# Changing a minibinder against FliT

The target is the flagellar protein FliT from Pseudoalteromonas phenolica.

Target sequence: MIVSMQDNLAKITHDLTLLDSLCNKGELEEATELFLKIDSDIKKIANSVDPGVDEELRLALFDVYNQFTLTLQKLHTLKKDVGNKLREYISSKKKLKAYNDI

Starting binder: MSILEKVMEMLTGKKGLPDDSAEYEEIIEKLEEYVEESSDELSETLKSAKRSLIEEAKEYLKEGNFFKVRMAANDILTLAVF

The predicted pose of the binder on its target:
Amino acid sequence: MIVSMQDNLAKITHDLTLLDSLCNKGELEEATELFLKIDSDIKKIANSVDPGVDEELRLALFDVYNQFTLTLQKLHTLKKDVGNKLREYISSKKKLKAYNDI
Amino acid sequence: MSILEKVMEMLTGKKGLPDDSAEYEEIIEKLEEYVEESSDELSETLKSAKRSLIEEAKEYLKEGNFFKVRMAANDILTLAVF
């Protein structure tokens, strides 16, 4: 159990590193897909964890969840930034169109 | 700054990771404020799900289970982001 659980945590930690890289590159679609996969994997572990079994394991899960929240914050910012840029582009197009209609 | 962005900052430890009941209570209060101020009328099922997660978080807080509080909070944030 402990060895298998540590293997699962190591895999999630690796995927979190990959997710962070995808967010930094602005690969929103791939980052979203990986985020949802990691969310599912964490919940599988959380559903199988017996509270108070191992303090080291509990602290490791808490650290994983902190990293996961950090990437959610990056994803939120990235989605917001893409939306703002699209609104700015549309606004610029409207101004250019209005100018040309004069 | 949005309430959601404030909660994300509180959870990510920019001011030190939340580690006591009072800090998690404040996080829950901020999330509850977000859920109740939301005017997403097309998503009554979604608003109801977020309210249920708030109630779960409050129960976990009473138990002192900060990990489960954090998990419920992240579920609310995930629903809000996606």

Every structure and binding effect described here is predicted; none comes from measurement.

## Asn74Phe

Is the Asn74Phe mutant worth pursuing for binding? No, it is predicted to bind far worse. Asn74, on the binder's fourth helix, rests against FliT's Tyr65. A ring could suit that aromatic neighbor, yet the mutant has no reliable docking, for reasons the contacts leave unexplained.

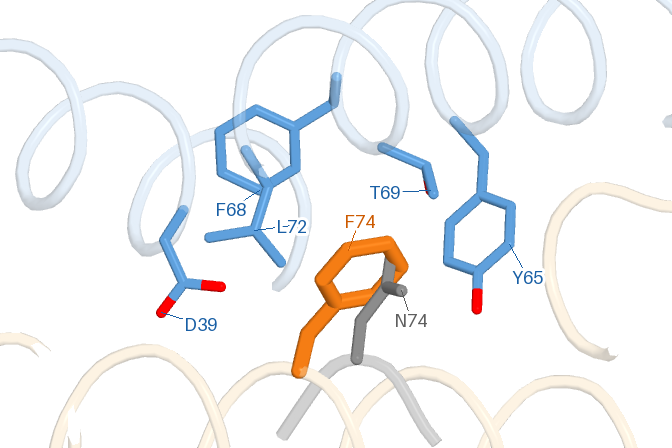
Asn74Phe near FliT's Tyr65, Phe68 and Leu72, with the old side chain gray, the new one orange and target residues blue. Each close-up shows one of several predicted models, with close polar atoms joined by dashes; the text goes by what most predictions agree on, which may be fewer bonds.

## Glu5Gln/Glu9Pro/Lys68Glu

Would Glu5Gln/Glu9Pro/Lys68Glu tighten or loosen the predicted grip on the target? Loosen it greatly, by prediction, leaving the pose uncertain. Glutamine cannot keep Glu5's salt bridge to FliT's Lys80, proline may disrupt the binder's first helix, and Lys68Glu reverses a charge beside FliT's Ala46. Any of these could be responsible.

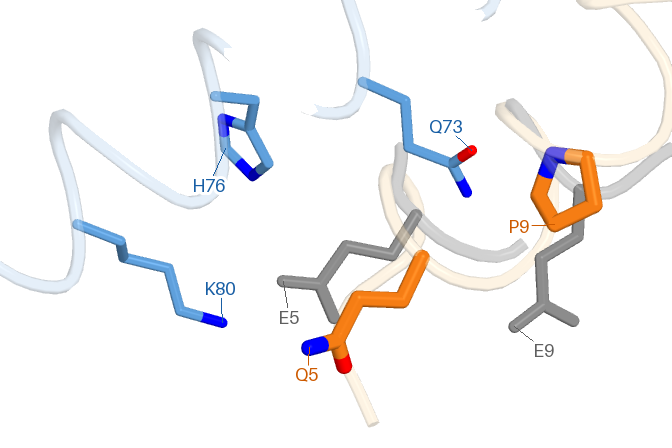
Glu5Gln and Glu9Pro laid onto the earlier pose, near FliT's Gln73, His76 and Lys80.

## Lys50Met

What happens to binding in the Lys50Met mutant? It is predicted to stay put. Neither side chain, on the binder's third helix, makes lasting contact with FliT, which probably explains the indifference. Lys50 stays.

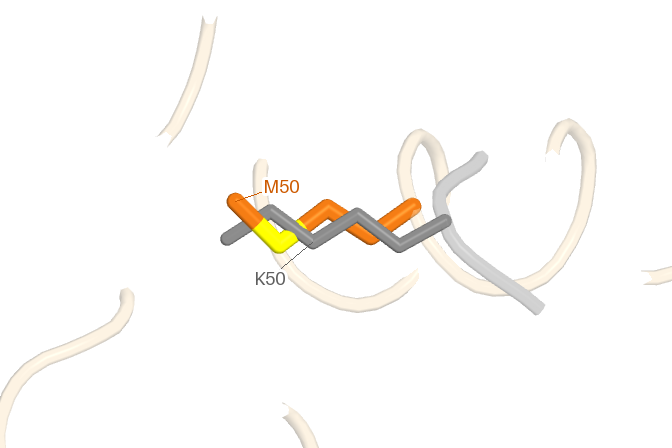
Lys50Met, with no target residue close enough to draw.

## Leu17Ile/Phe66Met/Asn74Leu

Is Leu17Ile/Phe66Met/Asn74Leu predicted to bind less well than the parent sequence, the best design so far? No, comparable binding is expected. Leu74 keeps FliT's Tyr65 and adds Thr69, while binder positions 17 and 66 at most graze the target before and after. A nonpolar side chain seems tolerated at 74, but the set is not kept.

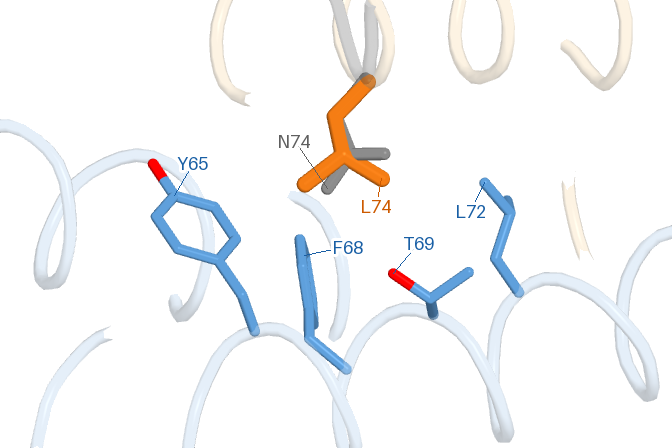
Asn74Leu beside FliT's Tyr65, Phe68, Thr69 and Leu72.

## Phe67Lys/Met71Glu

Would Phe67Lys/Met71Glu be expected to mature affinity? No, predicted affinity erodes sharply, and no dependable pose emerges. On the binder's fourth helix, Phe67 lies against FliT's Ala46, Leu61, Phe62 and Tyr65, and Met71 against Ala46 and Tyr65. Burying charges in this hydrophobic patch is probably costly.

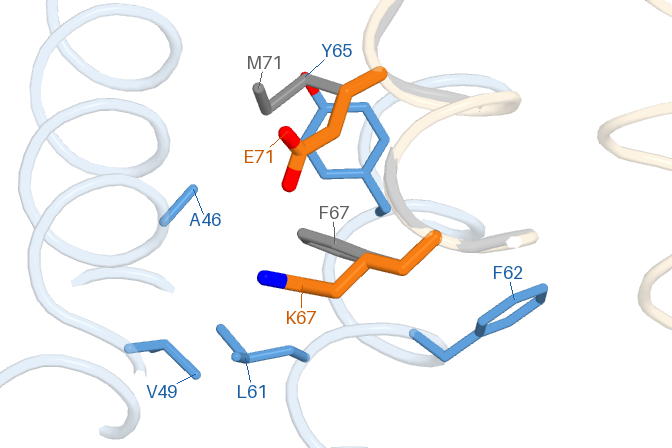
Phe67Lys/Met71Glu laid onto the earlier pose, near FliT's Ala46, Leu61, Phe62 and Tyr65.

## Asp75Gln/Leu77Tyr/Thr78Ala

Is Asp75Gln/Leu77Tyr/Thr78Ala predicted to be worse at binding than the parent sequence? Yes, far worse in the prediction, with no settled pose. Glutamine removes Asp75's likely repulsion from FliT's Asp39, but also its salt bridge to Lys43. Tyrosine adds bulk where Leu77 meets FliT's Leu72, and alanine trims the side chain facing its Phe35. Their effects cannot be separated.

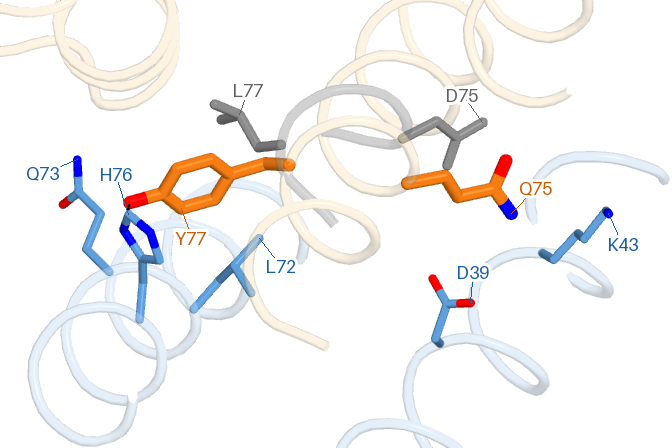
Leu77Tyr and Asp75Gln near FliT's Asp39, Lys43 and Leu72.

## Thr12Phe/Phe82Trp

Is Thr12Phe/Phe82Trp worth pursuing? No, it is expected to bind far worse, and its docking is uncertain. The binder's Thr12 sits against FliT's Thr69 and Leu70, and its terminal Phe82 against Thr32, Phe35, Leu75 and Lys79. Both replacements are larger, so either may crowd its site.

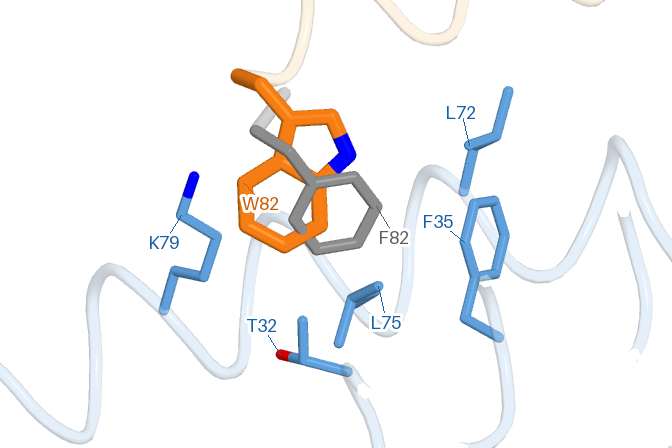
Phe82Trp near FliT's Thr32, Phe35, Leu75 and Lys79.

## Arg70Lys/Leu77Ala/Phe82Val

Would Arg70Lys/Leu77Ala/Phe82Val tighten or loosen the modelled grip? Loosen it greatly, according to a model that cannot place the binder reliably. All three side chains shrink, plausibly thinning the packing of Arg70 against FliT's Phe62 and Tyr65, Leu77 against its Leu72, and Phe82 around its Phe35.

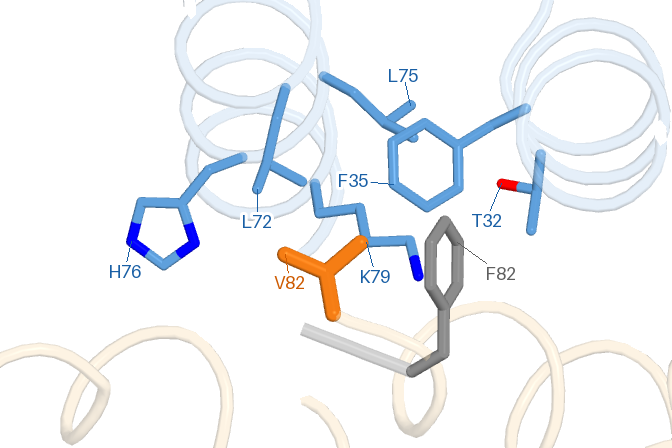
Phe82Val near FliT's Thr32, Phe35, Leu75 and Lys79.

## Arg70Phe

What happens to binding with Arg70Phe? The prediction barely moves. Phenylalanine lies against FliT's Phe62 and Tyr65 as arginine does, suggesting that this fourth-helix position needs no positive charge. The parent sequence keeps Arg70.

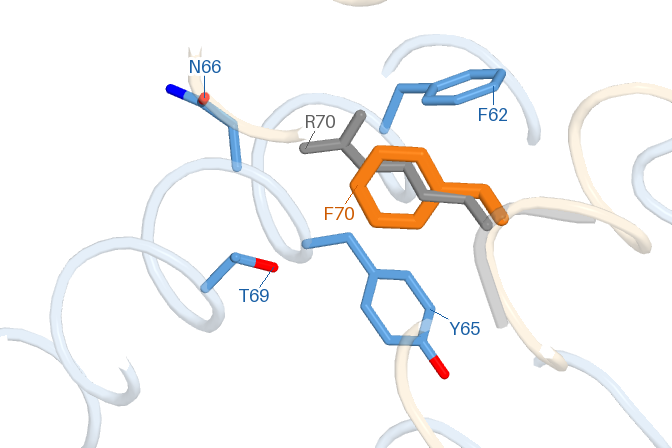
Arg70Phe beside FliT's Phe62 and Tyr65.

## Pro18Ala/Asn74Phe

Is weaker binding predicted for Pro18Ala/Asn74Phe? No, better binding is expected, and this becomes the parent sequence. Where Asn74 meets only FliT's Tyr65, Phe74 nestles among Phe35, Tyr65, Phe68, Thr69 and Leu72, a largely hydrophobic pocket suited to a ring. In the binder's loop, Ala18 gives up proline's faint touch on FliT's Phe62.

Asn74Phe alone fares badly, so its benefit appears to depend on Pro18Ala. A freer loop might let the binder settle, though the contacts do not show this, and Pro18Ala is untested alone.

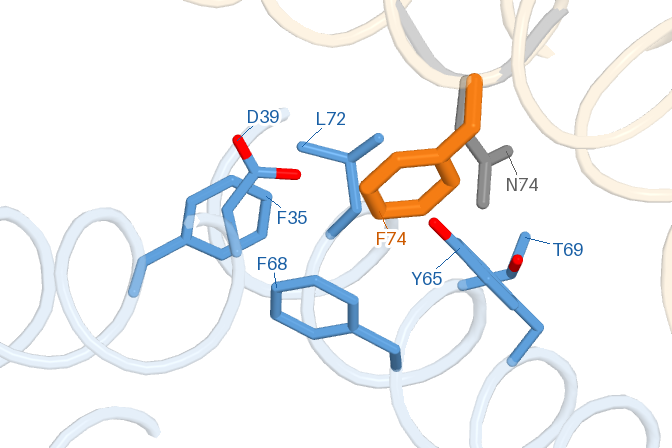
Asn74Phe among FliT's Phe35, Tyr65, Phe68, Thr69 and Leu72.

## Leu17Val/Asp19Asn/Leu77Lys

Would Leu17Val/Asp19Asn/Leu77Lys be expected to mature affinity? No, computed affinity falls steeply, and the pose becomes unreliable. The binder's Leu17 has no lasting target contact and its Asp19 only brushes FliT's Arg58. Putting a charge where Leu77 meets FliT's Leu72 is a plausible cause, though not an isolated one.

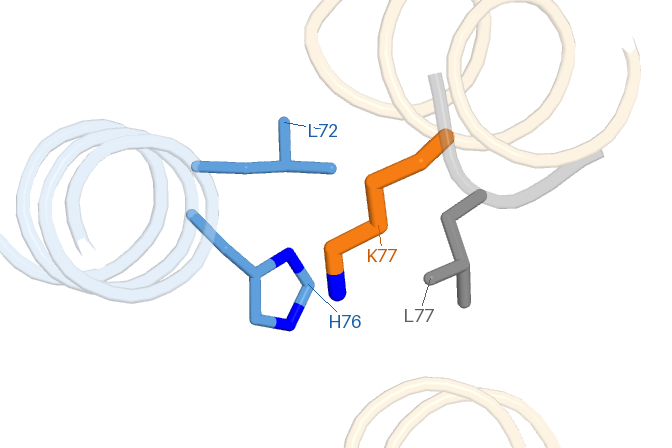
Leu77Lys near FliT's Leu72 and His76.

## Arg70His

Is Arg70His expected to be worse at binding than the parent sequence? No, it is predicted to be far better and is carried forward. Histidine keeps the packing against FliT's Phe62 and Tyr65 while losing arginine's hydrogen bond to Asn66. Elsewhere, the binder's Lys14, Phe67 and Met71 gain contact with FliT's Phe62, Ala46 and Lys43, respectively, while Thr12 leaves the target's Thr69.

A compact ring may let the surrounding surfaces fit better. Aromatic character alone seems insufficient, since phenylalanine brings no gain here in the earlier parent sequence.

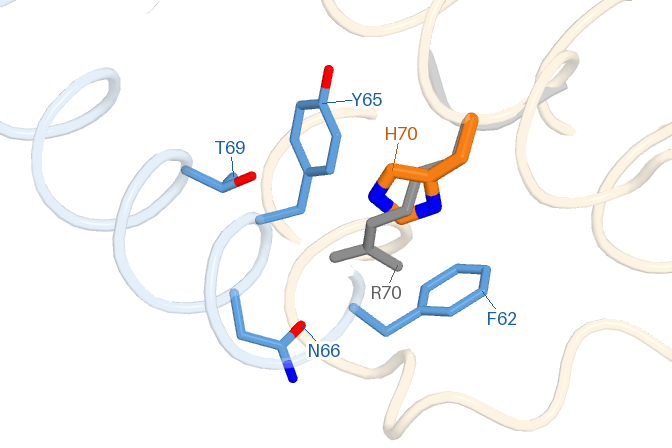
Arg70His beside FliT's Phe62, Tyr65 and Asn66.

## Lys15Arg

Is Lys15Arg worth pursuing? Not by itself; predicted binding is about unchanged. Lys15, in the binder's loop, skims FliT's Leu59 and Phe62. Arginine keeps the charge and forms a backbone hydrogen bond with FliT's Arg58, apparently to little effect, so Lys15 stays.

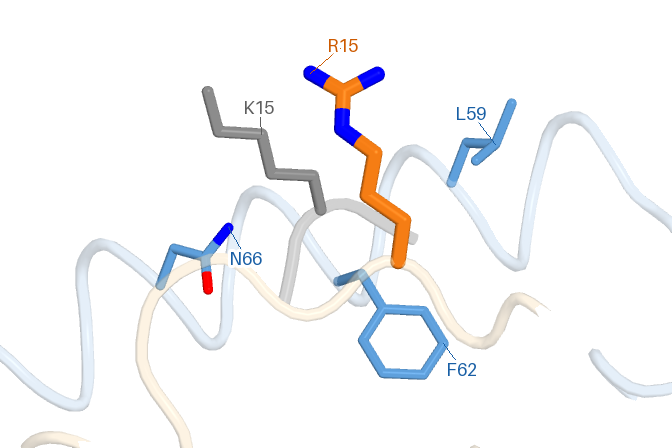
Lys15Arg near FliT's Leu59, Phe62 and Asn66.

## Glu5Tyr/Gly16Met/Leu77Gln

Would Glu5Tyr/Gly16Met/Leu77Gln tighten or loosen the computed grip? The prediction is much looser, with no trustworthy pose. Tyrosine forfeits Glu5's salt bridge to FliT's Lys80, methionine may strain the binder's loop near FliT's Arg58 and Phe62, and glutamine puts a polar group where Leu77 meets its Leu72. Each could contribute.

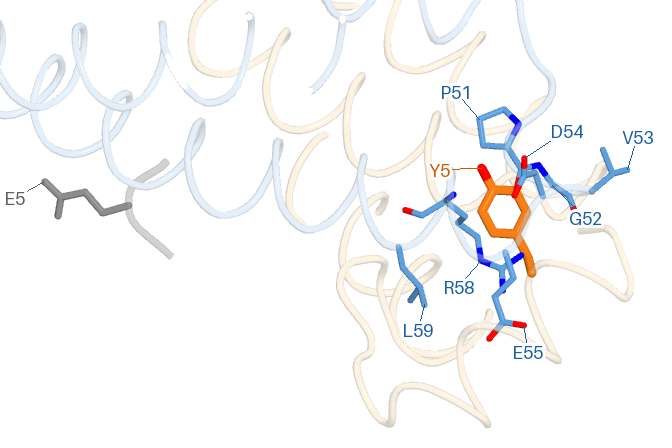
Glu5Tyr laid onto the earlier pose, with FliT's Pro51, Glu55, Arg58 and Leu59 drawn.

## Lys14Gly/Lys15Arg/Phe82Leu

What happens to binding with Lys14Gly/Lys15Arg/Phe82Leu? It is predicted to go up, making this the parent sequence. Gly14 gives up most of lysine's contact with FliT's Phe62, while Arg15 now lies against Leu59 and forms a salt bridge with Asp63. Leu82 retains the target's Thr32 and Phe35, adds Leu36, and makes a backbone hydrogen bond with Lys79. The binder's Asp19 also pairs with FliT's Arg58.

Lys15Arg alone is neutral, so at least one companion seems necessary. Glycine may free the loop to reach those charges, or leucine may fit the far end better.

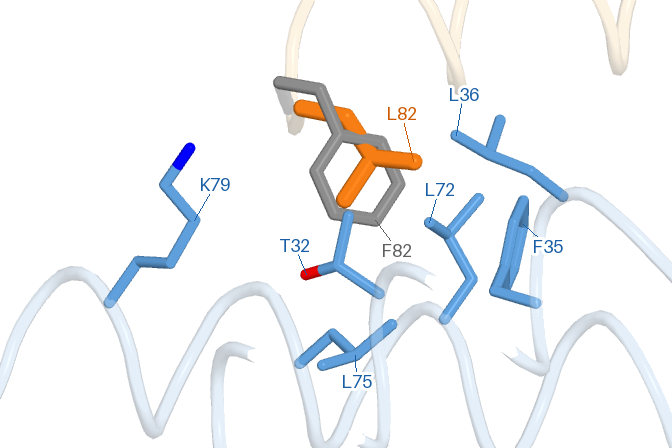
Phe82Leu near FliT's Thr32, Phe35, Leu36 and Lys79.

## Met8Phe/Thr12Ser/Val81Ile

Is weaker binding expected from Met8Phe/Thr12Ser/Val81Ile? Yes, weaker binding is predicted, and the set is dropped. On the binder's first helix, Phe8 keeps FliT's Gln73 but trades His76 for Thr69 and Leu72, and Glu5 also leaves His76. Ser12, lacking threonine's methyl group, only grazes the target's Thr69 and Leu70. On the fourth helix, Ile81 loses valine's contact with FliT's Leu75. Poorer packing may explain the decline.

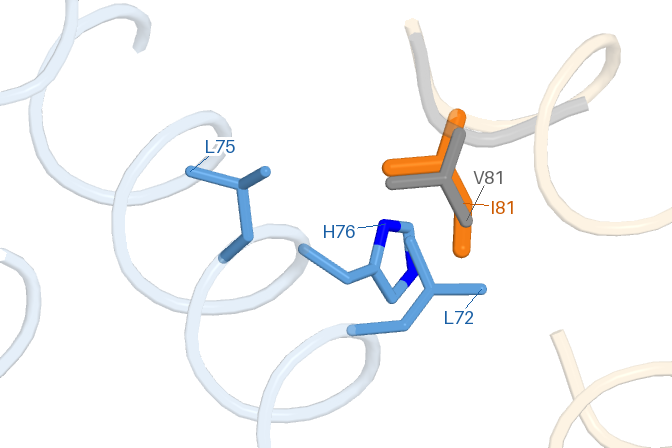
Val81Ile beside FliT's Leu72, Leu75 and His76.

## Met8Phe/Leu17Ile/Phe67Leu

Would Met8Phe/Leu17Ile/Phe67Leu be expected to mature affinity? Yes, predicted affinity improves, and all three changes are kept. Phe8 again moves from FliT's His76 to Thr69 and Leu72, while Ile17 loses a faint contact with Phe62. Leu67 stays against the target's Leu61 and Phe62, exchanging Ala46, Pro51 and Tyr65 for Val49 and Arg58, so the patch remains under nonpolar cover. The binder's Leu77 loses its contact with FliT's Leu72.

No change can take sole credit, but Phe8 appears in both this mutant and the previous one, which points toward Thr12Ser or Val81Ile in that decline.

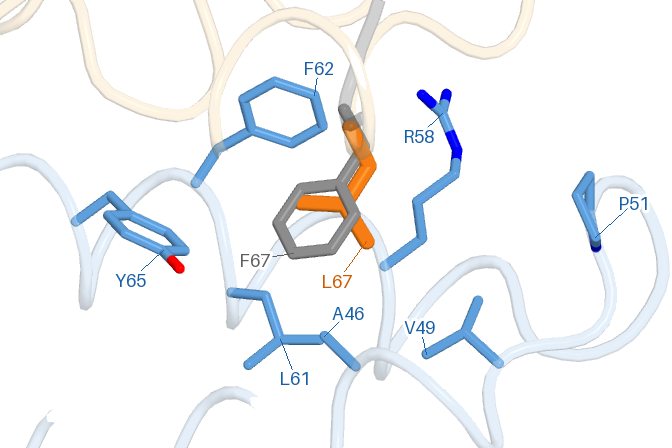
Phe67Leu near FliT's Val49, Arg58, Leu61 and Phe62.

## What FliT wants from a binder

The best design carries Met8Phe/Lys14Gly/Lys15Arg/Leu17Ile/Pro18Ala/Phe67Leu/Arg70His/Asn74Phe/Phe82Leu. It has a confidently modelled interface and is predicted to bind far better than the start.

Final binder: MSILEKVFEMLTGGRGIADDSAEYEEIIEKLEEYVEESSDELSETLKSAKRSLIEEAKEYLKEGNFLKVHMAAFDILTLAVL

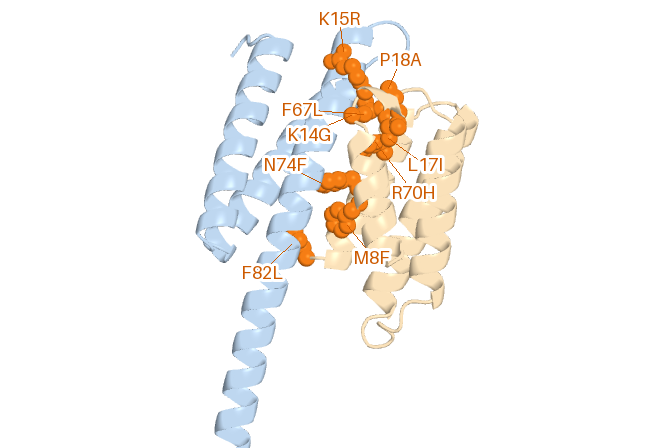
The final complex, with FliT pale blue, the binder pale orange and side chains that differ from the start as orange spheres.

The predictions favor a largely nonpolar fourth helix on the binder. Leu67 and Met71 cover FliT's patch around Ala46, Leu61 and Phe62, and compact His70, the clearest single gain, meets its Phe62 and Tyr65. Phe74, accompanied by Ala18, fills the pocket between the target's Phe35, Tyr65 and Leu72. Modestly sized Thr78, Val81 and Leu82 extend the contact, while Phe8 and Thr12 pack from the first helix around FliT's Thr69.

Charges are favored at the edges, where the binder's Arg15, Asp19 and Asp75 pair with FliT's Asp63, Arg58 and Lys43, respectively.

The predictions discourage charges at binder positions 67 and 71, extra bulk at 12 and 82, proline in the first helix, and replacing Leu77 or Glu5. These warnings all come from combined changes, so none is established for a single position.